The target is the HTH-type transcriptional repressor NsrR from a Flavobacteriales bacterium.

Target sequence: MFSKACEYGIRAAMCLASFGRTDRRMSIREVAERTGSPEAFTAKVLRKLVEGGVVVSQRGPHGGFLISPEQARKIRISHIVDLIDGDSVYKGCGLGLDTCDARKPCPLHDQFAKVRADLRSMLEGTTLHDVVNGVPLDRIILKR

Starting binder: GRSPSREITRRYLRIARSLIEIAERQGDEELVEELRRIEEAIKSGRNYVPFFALLDLASSVISN

Co-folded model of the target and the binder:
């Protein structure tokens, strides 16, 4: 699957997009608690998302991190993957899934290739809005 | 809130069905049942997206 950083980056973005529907900014601590990730790791992934223009950060006592509904409609899941894992996720076996052994393809090799291609198409065609829209905040499951 | 588009729903269903087919060939009845629950959630038109559940199950199928 994806790197751990990429998985938690997507989870953090979903968290921020969900609460951004009510214009609620969140702290690193709040995001970390909702995603089940250590604060230091959460800070690292949020920094990448801020640098990549996915997340807006504001300092101060009323600050925090936000993904507005307008931004959530523009951000595709593949953009978050690119920001955190770069192009390497699409090389070899793609998407951070287990390495394929092309020297001895298993009987399911073609089916796995089809699934990987469909997963890639899903990530490229799915916005952050598509993932969080219409889901009540108490129903968003972001922890493993 | 708005529902996911029909195209996105079709993509999720295509992936779920492919994973069910593979899990059935592996003989993993527990994974098949979990994947069928995800398929039904997608079909029902409920507005929450089982995104990470689908990705986690995909990883499990491929690791079998």
């Amino acid at each position: 699957m994806f790197s751990k950083a990429c998985e938690y980056g997507i989870r953090a973005a979903m968290c921020l997009a969900s609460f951004g529907r009510t214009d609620r900014r969140m702290s690193i601590r709040e995001v970390a608690e909702r995603t089940g990730s250590p604060e230091a790791f959460t800070a690292k992934v949020l920094r990448k998302l801020v640098e990549g223009g996915v997340v807006v950060s504001q300092r101060g006592p009323h600050g925090g991190f936000l993904i507005s509904p307008e931004q959530a409609r523009k951000i595709r899941i593949s953009h978050i993957v690119d920001l955190i894992d770069g192009d390497s996720v699409y090389k070899g076996c793609g998407l951070g899934l287990d390495t394929c052994d092309a020297r001895k393809p298993c009987p399911l090799h073609d089916q796995f290739a089809k699934v990987r291609a469909d997963l890639r198409s899903m990530l490229e065609g799915t916005t952050l809005h598509d993932v969080v829209n219409g889901v009540p905040l108490d129903r968003i499951i972001l922890k493993r | 809130g708005r529902s996911p588009s029909r195209e996105i729903t079709r993509r999720y269903l295509r992936i779920a069905r492919s994973l069910i087919e593979i899990a059935e060939r592996q003989g993993d009845e527990e994974l098949v049942e979990e994947l069928r629950r995800i398929e039904e959630a997608i079909k029902s038109g409920r507005n929450y997206v089982p995104f990470f559940a689908l990705l986690d199950l995909a990883s499990s199928v491929i690791s079998n």

All structures and effects on binding here are a prediction model's estimates, not measurements.

## Candidate 1

Problem: Binder Ser18 grazes target Lys114, Val115 and Asp118, while binder Leu55 rests on target Met1 and Phe2. Give a verdict on Ser18Lys with Leu55Phe: tighter, looser or the same binding?

Solution: Looser, the model predicts, and it cannot place the binder reliably. A lysine beside target Lys114 might be repelled, but neither mutation is tested alone.

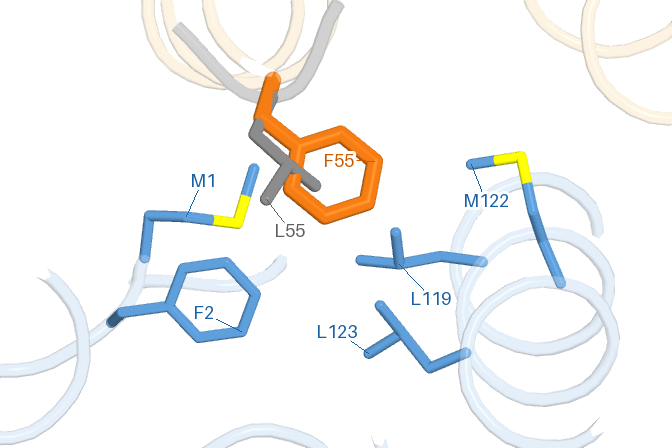
Leu55Phe near target Met1 and Phe2, with the old side chain gray, the new one orange and target residues blue. These views use one predicted model apiece and draw its polar contacts as dashes; the text goes by what most predictions agree on, which may be fewer bonds.

## Candidate 2

Problem: Binder Leu55 contacts target Met1 and Phe2, and binder Ala58 brushes target Met1 and Leu119. Does the Leu55Phe, Ala58Met variant hold on more tightly?

Solution: Seemingly not; its predicted grip loosens. Phe55 meets target Phe2 and Ile10, and Met58 meets target Leu119, while binder Arg25 leaves target Gln111. Enlarging both neighbors may crowd this hydrophobic patch.

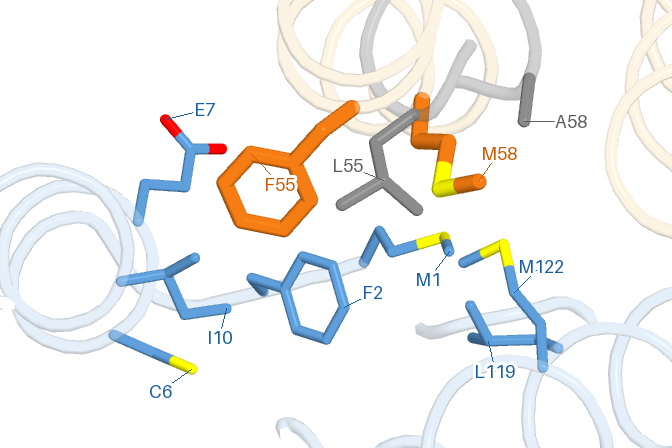
Leu55Phe and Ala58Met near target Phe2, Ile10 and Leu119.

## Candidate 3

Problem: Binder Glu21 skims target Gln111, and binder Asn47 lies against target Gly134. With Glu21Lys and Asn47Ser, is binding tightened or loosened?

Solution: Loosened, by the look of the prediction. Neither new residue keeps a stable contact, and binder Phe51 loses target Leu123. A new salt bridge from binder Asp56 to target Arg11 apparently fails to compensate.

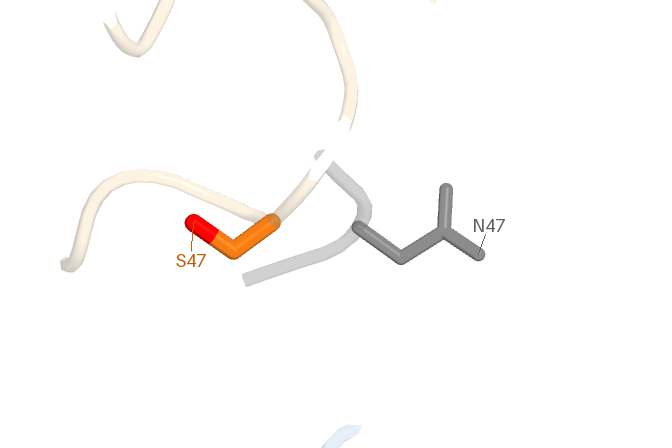
Asn47Ser, with the old binder overlaid on the new pose and no target residue near enough to draw.

## Candidate 4

Problem: Binder Tyr12 leans on target Met122, and binder Phe51 sits among target Ile77, Met122 and Leu123. Do Tyr12Lys and Phe51Trp push affinity up or down?

Solution: Down, as modelled. The binder shifts, Lys12 only grazes target Met122, and Trp51 keeps that methionine but trades its other partners for target Met14, Thr126 and Val131. Tryptophan may be too bulky for the original seat.

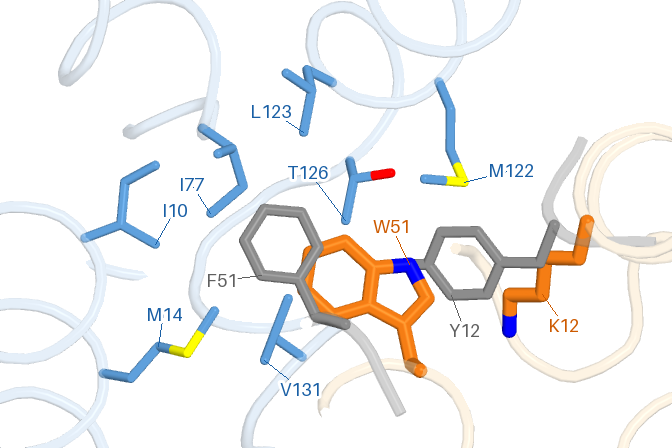
Phe51Trp and Tyr12Lys near target Met14, Met122, Thr126 and Val131.

## Candidate 5

Problem: Binder Ile22 touches target Gln111 and Phe112, and binder Ser59 touches target Met1. What is your verdict on Ile22Val with Ser59Thr: tighter, looser or the same?

Solution: Much tighter, by prediction, so this becomes the running best. Val22 keeps both partners, Thr59 moves onto target Phe2, and binder Ser18 settles against target Lys114 and Val115. The smaller valine may let the first helix sit closer, though threonine's added methyl could matter too.

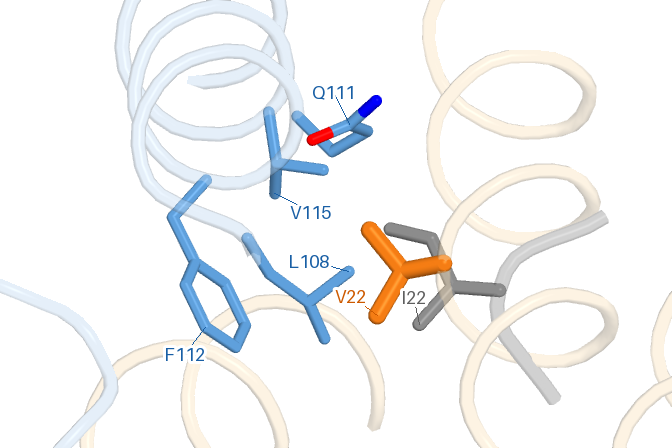
Ile22Val near target Gln111, Phe112 and Val115.

## Candidate 6

Problem: In the running best, binder Glu21 contacts target Gln111, and binder Phe51 nestles among target Met14, Ile77, Met122, Leu123, Thr126 and Val131. Does the Glu21Leu, Phe51Val variant grip more tightly?

Solution: Seemingly not; its predicted hold is far weaker. Leu21 has no lasting partner, and Val51 merely brushes target Val131. Valine probably leaves the hydrophobic pocket largely empty.

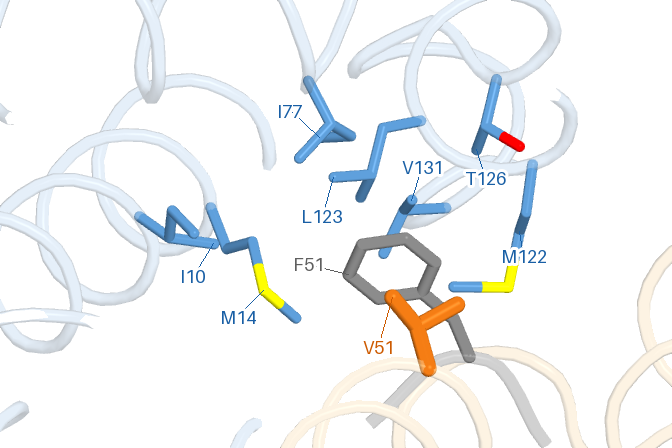
Phe51Val near target Met14, Ile77, Leu123 and Val131.

## Candidate 7

Problem: Binder Leu19 rests on target Val115, and binder Thr59 on target Phe2. Do Leu19Phe and Thr59Phe tighten or loosen binding?

Solution: They loosen it greatly, the model suggests, and no dependable pose emerges. Either ring could be too large for its space.

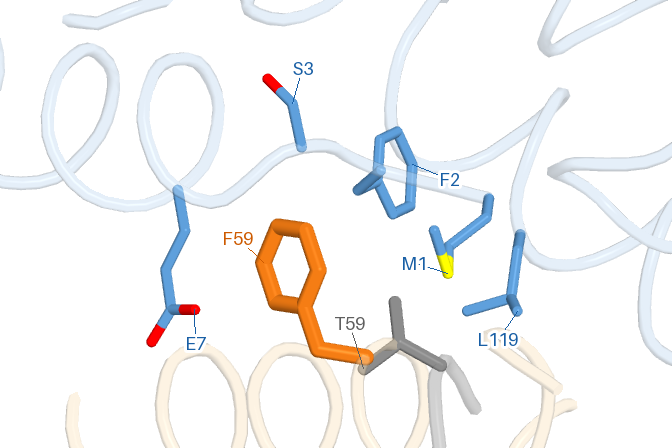
Thr59Phe near target Met1, Phe2 and Ser3.

## Candidate 8

Problem: Binder Leu55 touches target Phe2, and binder Ile62 touches target Val115 and Arg116. In your opinion, do Leu55Arg and Ile62Ser move affinity up or down?

Solution: Far down, as computed, with the binder's position left uncertain. Putting a charge and a small polar group in place of hydrophobic side chains plausibly spoils the packing.

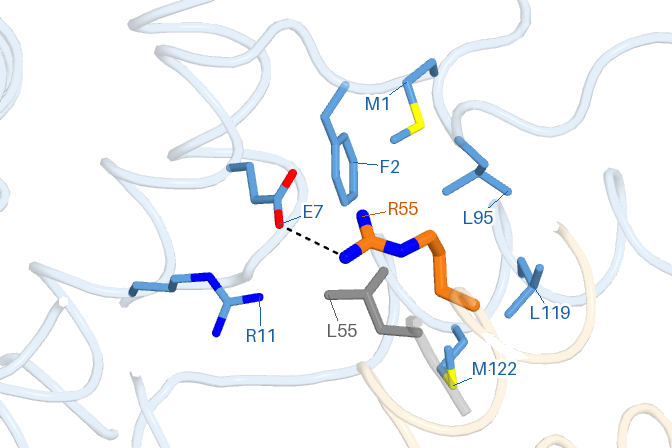
Leu55Arg near target Phe2, Arg11 and Leu119.

## Candidate 9

Problem: Binder Glu21 lies against target Gln111, and binder Gln26 against target Leu108. Give a verdict on Glu21Asp with Gln26Met: tighter, looser or the same?

Solution: About the same, by prediction, and the running best stays. Both contacts fade, while binder Arg25 regains target Gln111. This edge of the interface seems forgiving.

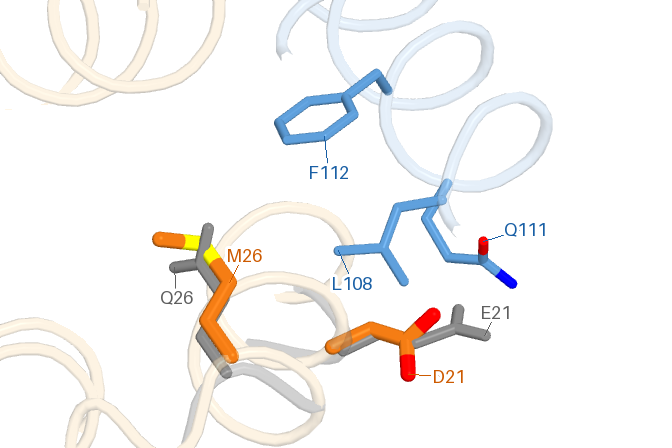
Gln26Met and Glu21Asp near target Leu108 and Gln111.

## Candidate 10

Problem: Binder Arg11 hydrogen-bonds to the backbone of target Gly125, and binder Phe51 fills the pocket around target Ile77 and Leu123. Does the Arg11Gln, Phe51Met variant hold on more tightly?

Solution: Seemingly not; the predicted grip is much looser, and the model finds no trustworthy placement. Glutamine lacks arginine's reach and methionine lacks a rigid ring, so either could be responsible.

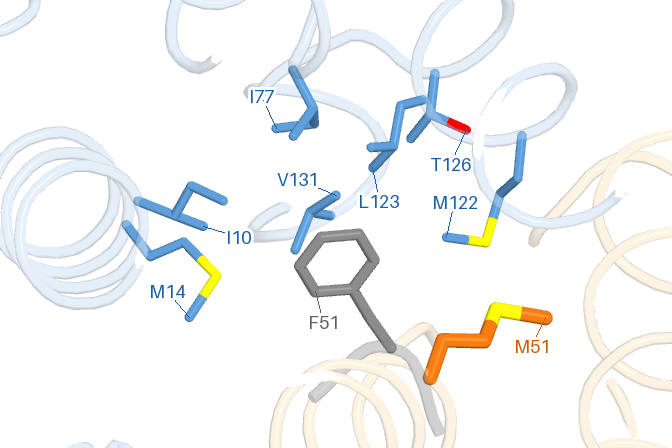
Phe51Met near target Met14, Ile77, Met122 and Leu123.

## Candidate 11

Problem: Binder Tyr48 contacts target Val135, Ile140 and Ile141, and binder Leu55 contacts target Phe2. With Tyr48Met and Leu55Pro, is binding tightened or loosened?

Solution: Greatly loosened, going by the prediction. Pro55 still touches target Phe2, but the binder shifts, Met48 moves to target Met14 and Val131, and binder Arg11 loses its backbone hydrogen bond. Proline probably distorts the binder's third helix.

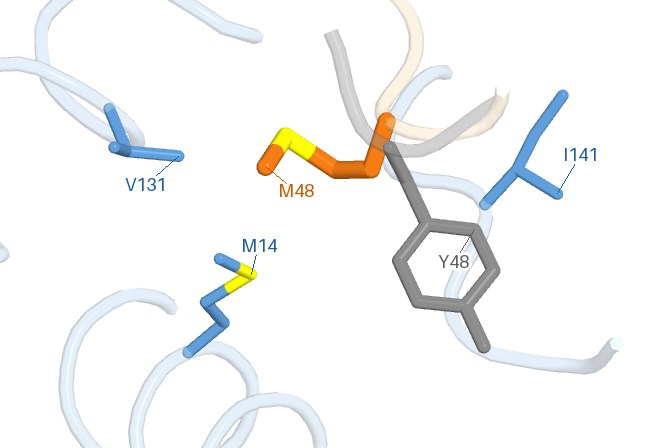
Tyr48Met near target Met14, Val131 and Ile141, with the old binder overlaid on the new pose.

## Candidate 12

Problem: Binder Tyr48 lies on target Val135, Ile140 and Ile141, and binder Phe52 on target Ile10, Arg11, Met14 and Leu142. Would you expect Tyr48Leu and Phe52Asn to push affinity up or down?

Solution: Neither direction, the model suggests, so they are not kept. Leu48 loses steady contact, while Asn52 retains target Met14 and hydrogen-bonds to the backbone of target Ile141. That bond may offset the lost aromatic packing.

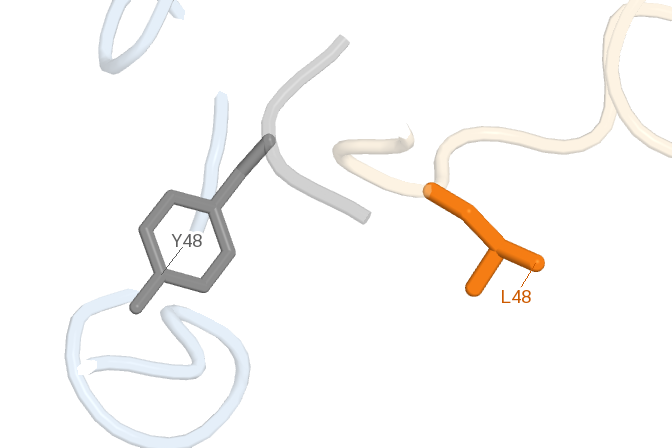
Tyr48Leu, with the old binder overlaid on the new pose and no target residue within drawing range.

## Candidate 13

Problem: Binder Asn47 touches target Val131 and hydrogen-bonds to the backbone of target Asp130, while binder Ile62 meets target Val115 and Arg116. What is your verdict on Asn47Phe with Ile62Leu: tighter, looser or the same?

Solution: Tighter, as modelled, and both mutations join the running best. Phe47 only skims its partners, whereas Leu62 adds target Met1 and Phe112, and binder Tyr12 gains a hydrogen bond to target Thr126. Leucine's shape may suit this hollow better, although its effect is not isolated.

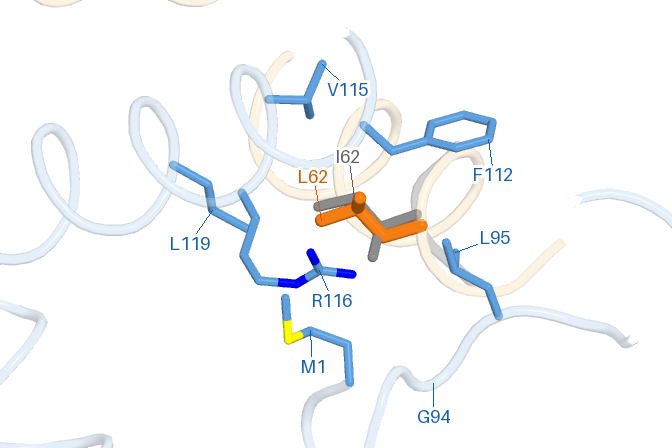
Ile62Leu near target Met1, Phe112, Val115 and Arg116.

## Candidate 14

Problem: Binder Ile15 sits against target Asp118, Leu119 and Met122, and binder Val61 against target Phe112. Does the Ile15Leu, Val61Ile variant bind more tightly?

Solution: Seemingly not; its predicted grip stays similar, and the running best stands. Both residues keep their partners, although binder Arg11 loses its bond to target Gly125. These sites appear to accept similar aliphatic side chains.

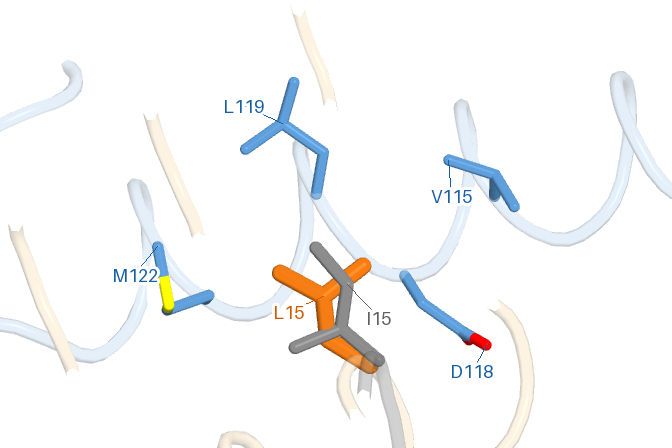
Ile15Leu near target Asp118, Leu119 and Met122.

## Candidate 15

Problem: Binder Arg11 hydrogen-bonds to target Ser121 and Gly125. Binder Tyr48 covers target Val131, Val135 and Ile140 and bonds to the backbone of target Ile141. Do Arg11Ala and Tyr48Arg tighten or loosen binding?

Solution: They loosen it, by prediction. Ala11 makes no stable contact, and Arg48 keeps only target Val135. Since candidate 12 tolerates losing the tyrosine, the missing Arg11 hydrogen bonds are a reasonable suspect.

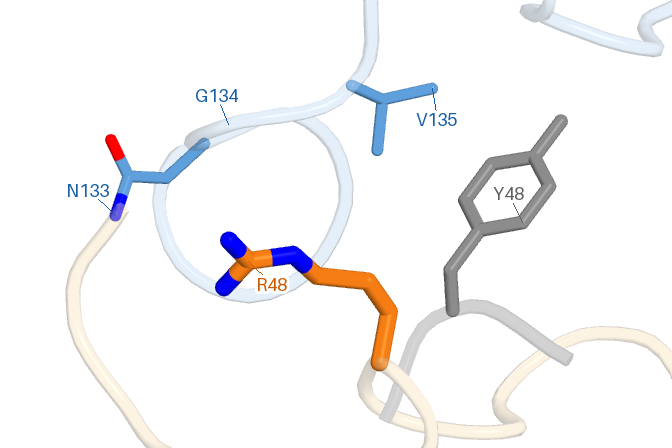
Tyr48Arg near target Gly134 and Val135, with the old binder overlaid on the new pose.

## Candidate 16

Problem: Binder Glu21 touches target Gln111, and binder Leu55 touches target Phe2. I'd welcome your opinion: do Glu21Phe and Leu55Phe push affinity up or down?

Solution: Neither way, as computed, so the running best is unchanged. Phe21 keeps target Gln111, and Phe55 adds target Glu7, Ile10 and Leu123. A ring evidently can fit at 55, hinting that the accompanying mutations mattered in candidates 1 and 2, though the starting point differs here.

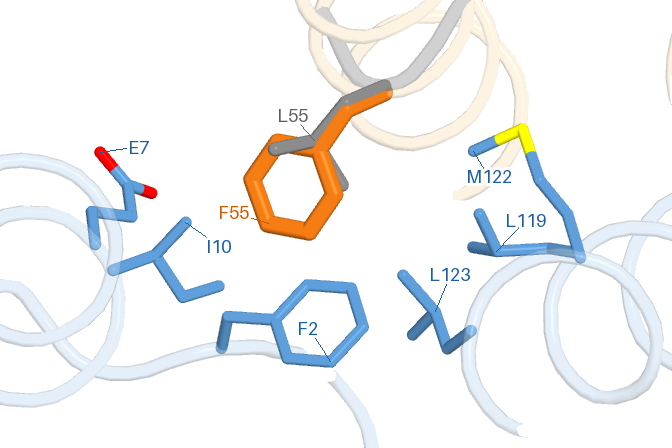
Leu55Phe near target Phe2, Glu7, Ile10 and Leu123.

## What the predictions favor

The best design overall is candidate 13, carrying Ile22Val, Asn47Phe, Ser59Thr and Ile62Leu. It is predicted to bind far better than the start, with a confidently modelled interface.

Final binder: GRSPSREITRRYLRIARSLIEVAERQGDEELVEELRRIEEAIKSGRFYVPFFALLDLATSVLSN

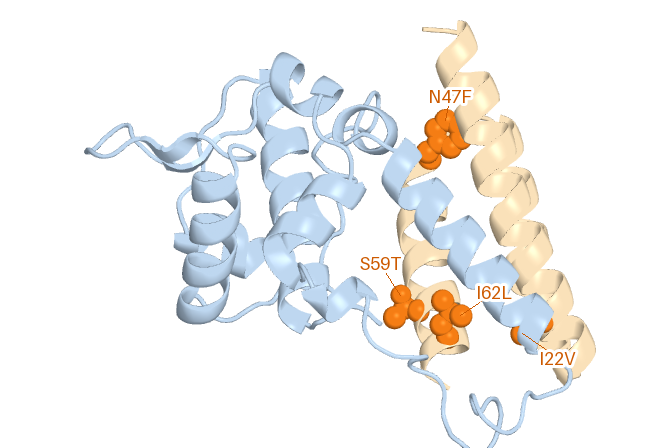
The final complex, with the target pale blue, the binder pale orange and side chains that differ from the start as orange spheres.

The predictions favor a closely fitted hydrophobic face on the binder's first and third helices. Binder Phe51 fills the pocket lined by target Met14, Ile77, Met122 and Leu123, and every candidate replacing it fares worse, though always with a second mutation. Aliphatic residues at binder 15, 19, 22, 61 and 62 cover the target helix from Phe112 to Met122, with valine favored at 22 and leucine at 62. Leucine or phenylalanine at binder 55 and threonine at 59 suit the target's N-terminus.

Binder Arg11 and Tyr12 supply hydrogen bonds around target Ser121, Gly125 and Thr126, and appear worth keeping. Binder positions 21, 26, 48 and 52 tolerate some changes. The predictions argue against charge or proline at 55, serine at 62, and, more tentatively, bulky residues at 18, 19, 58 and 59.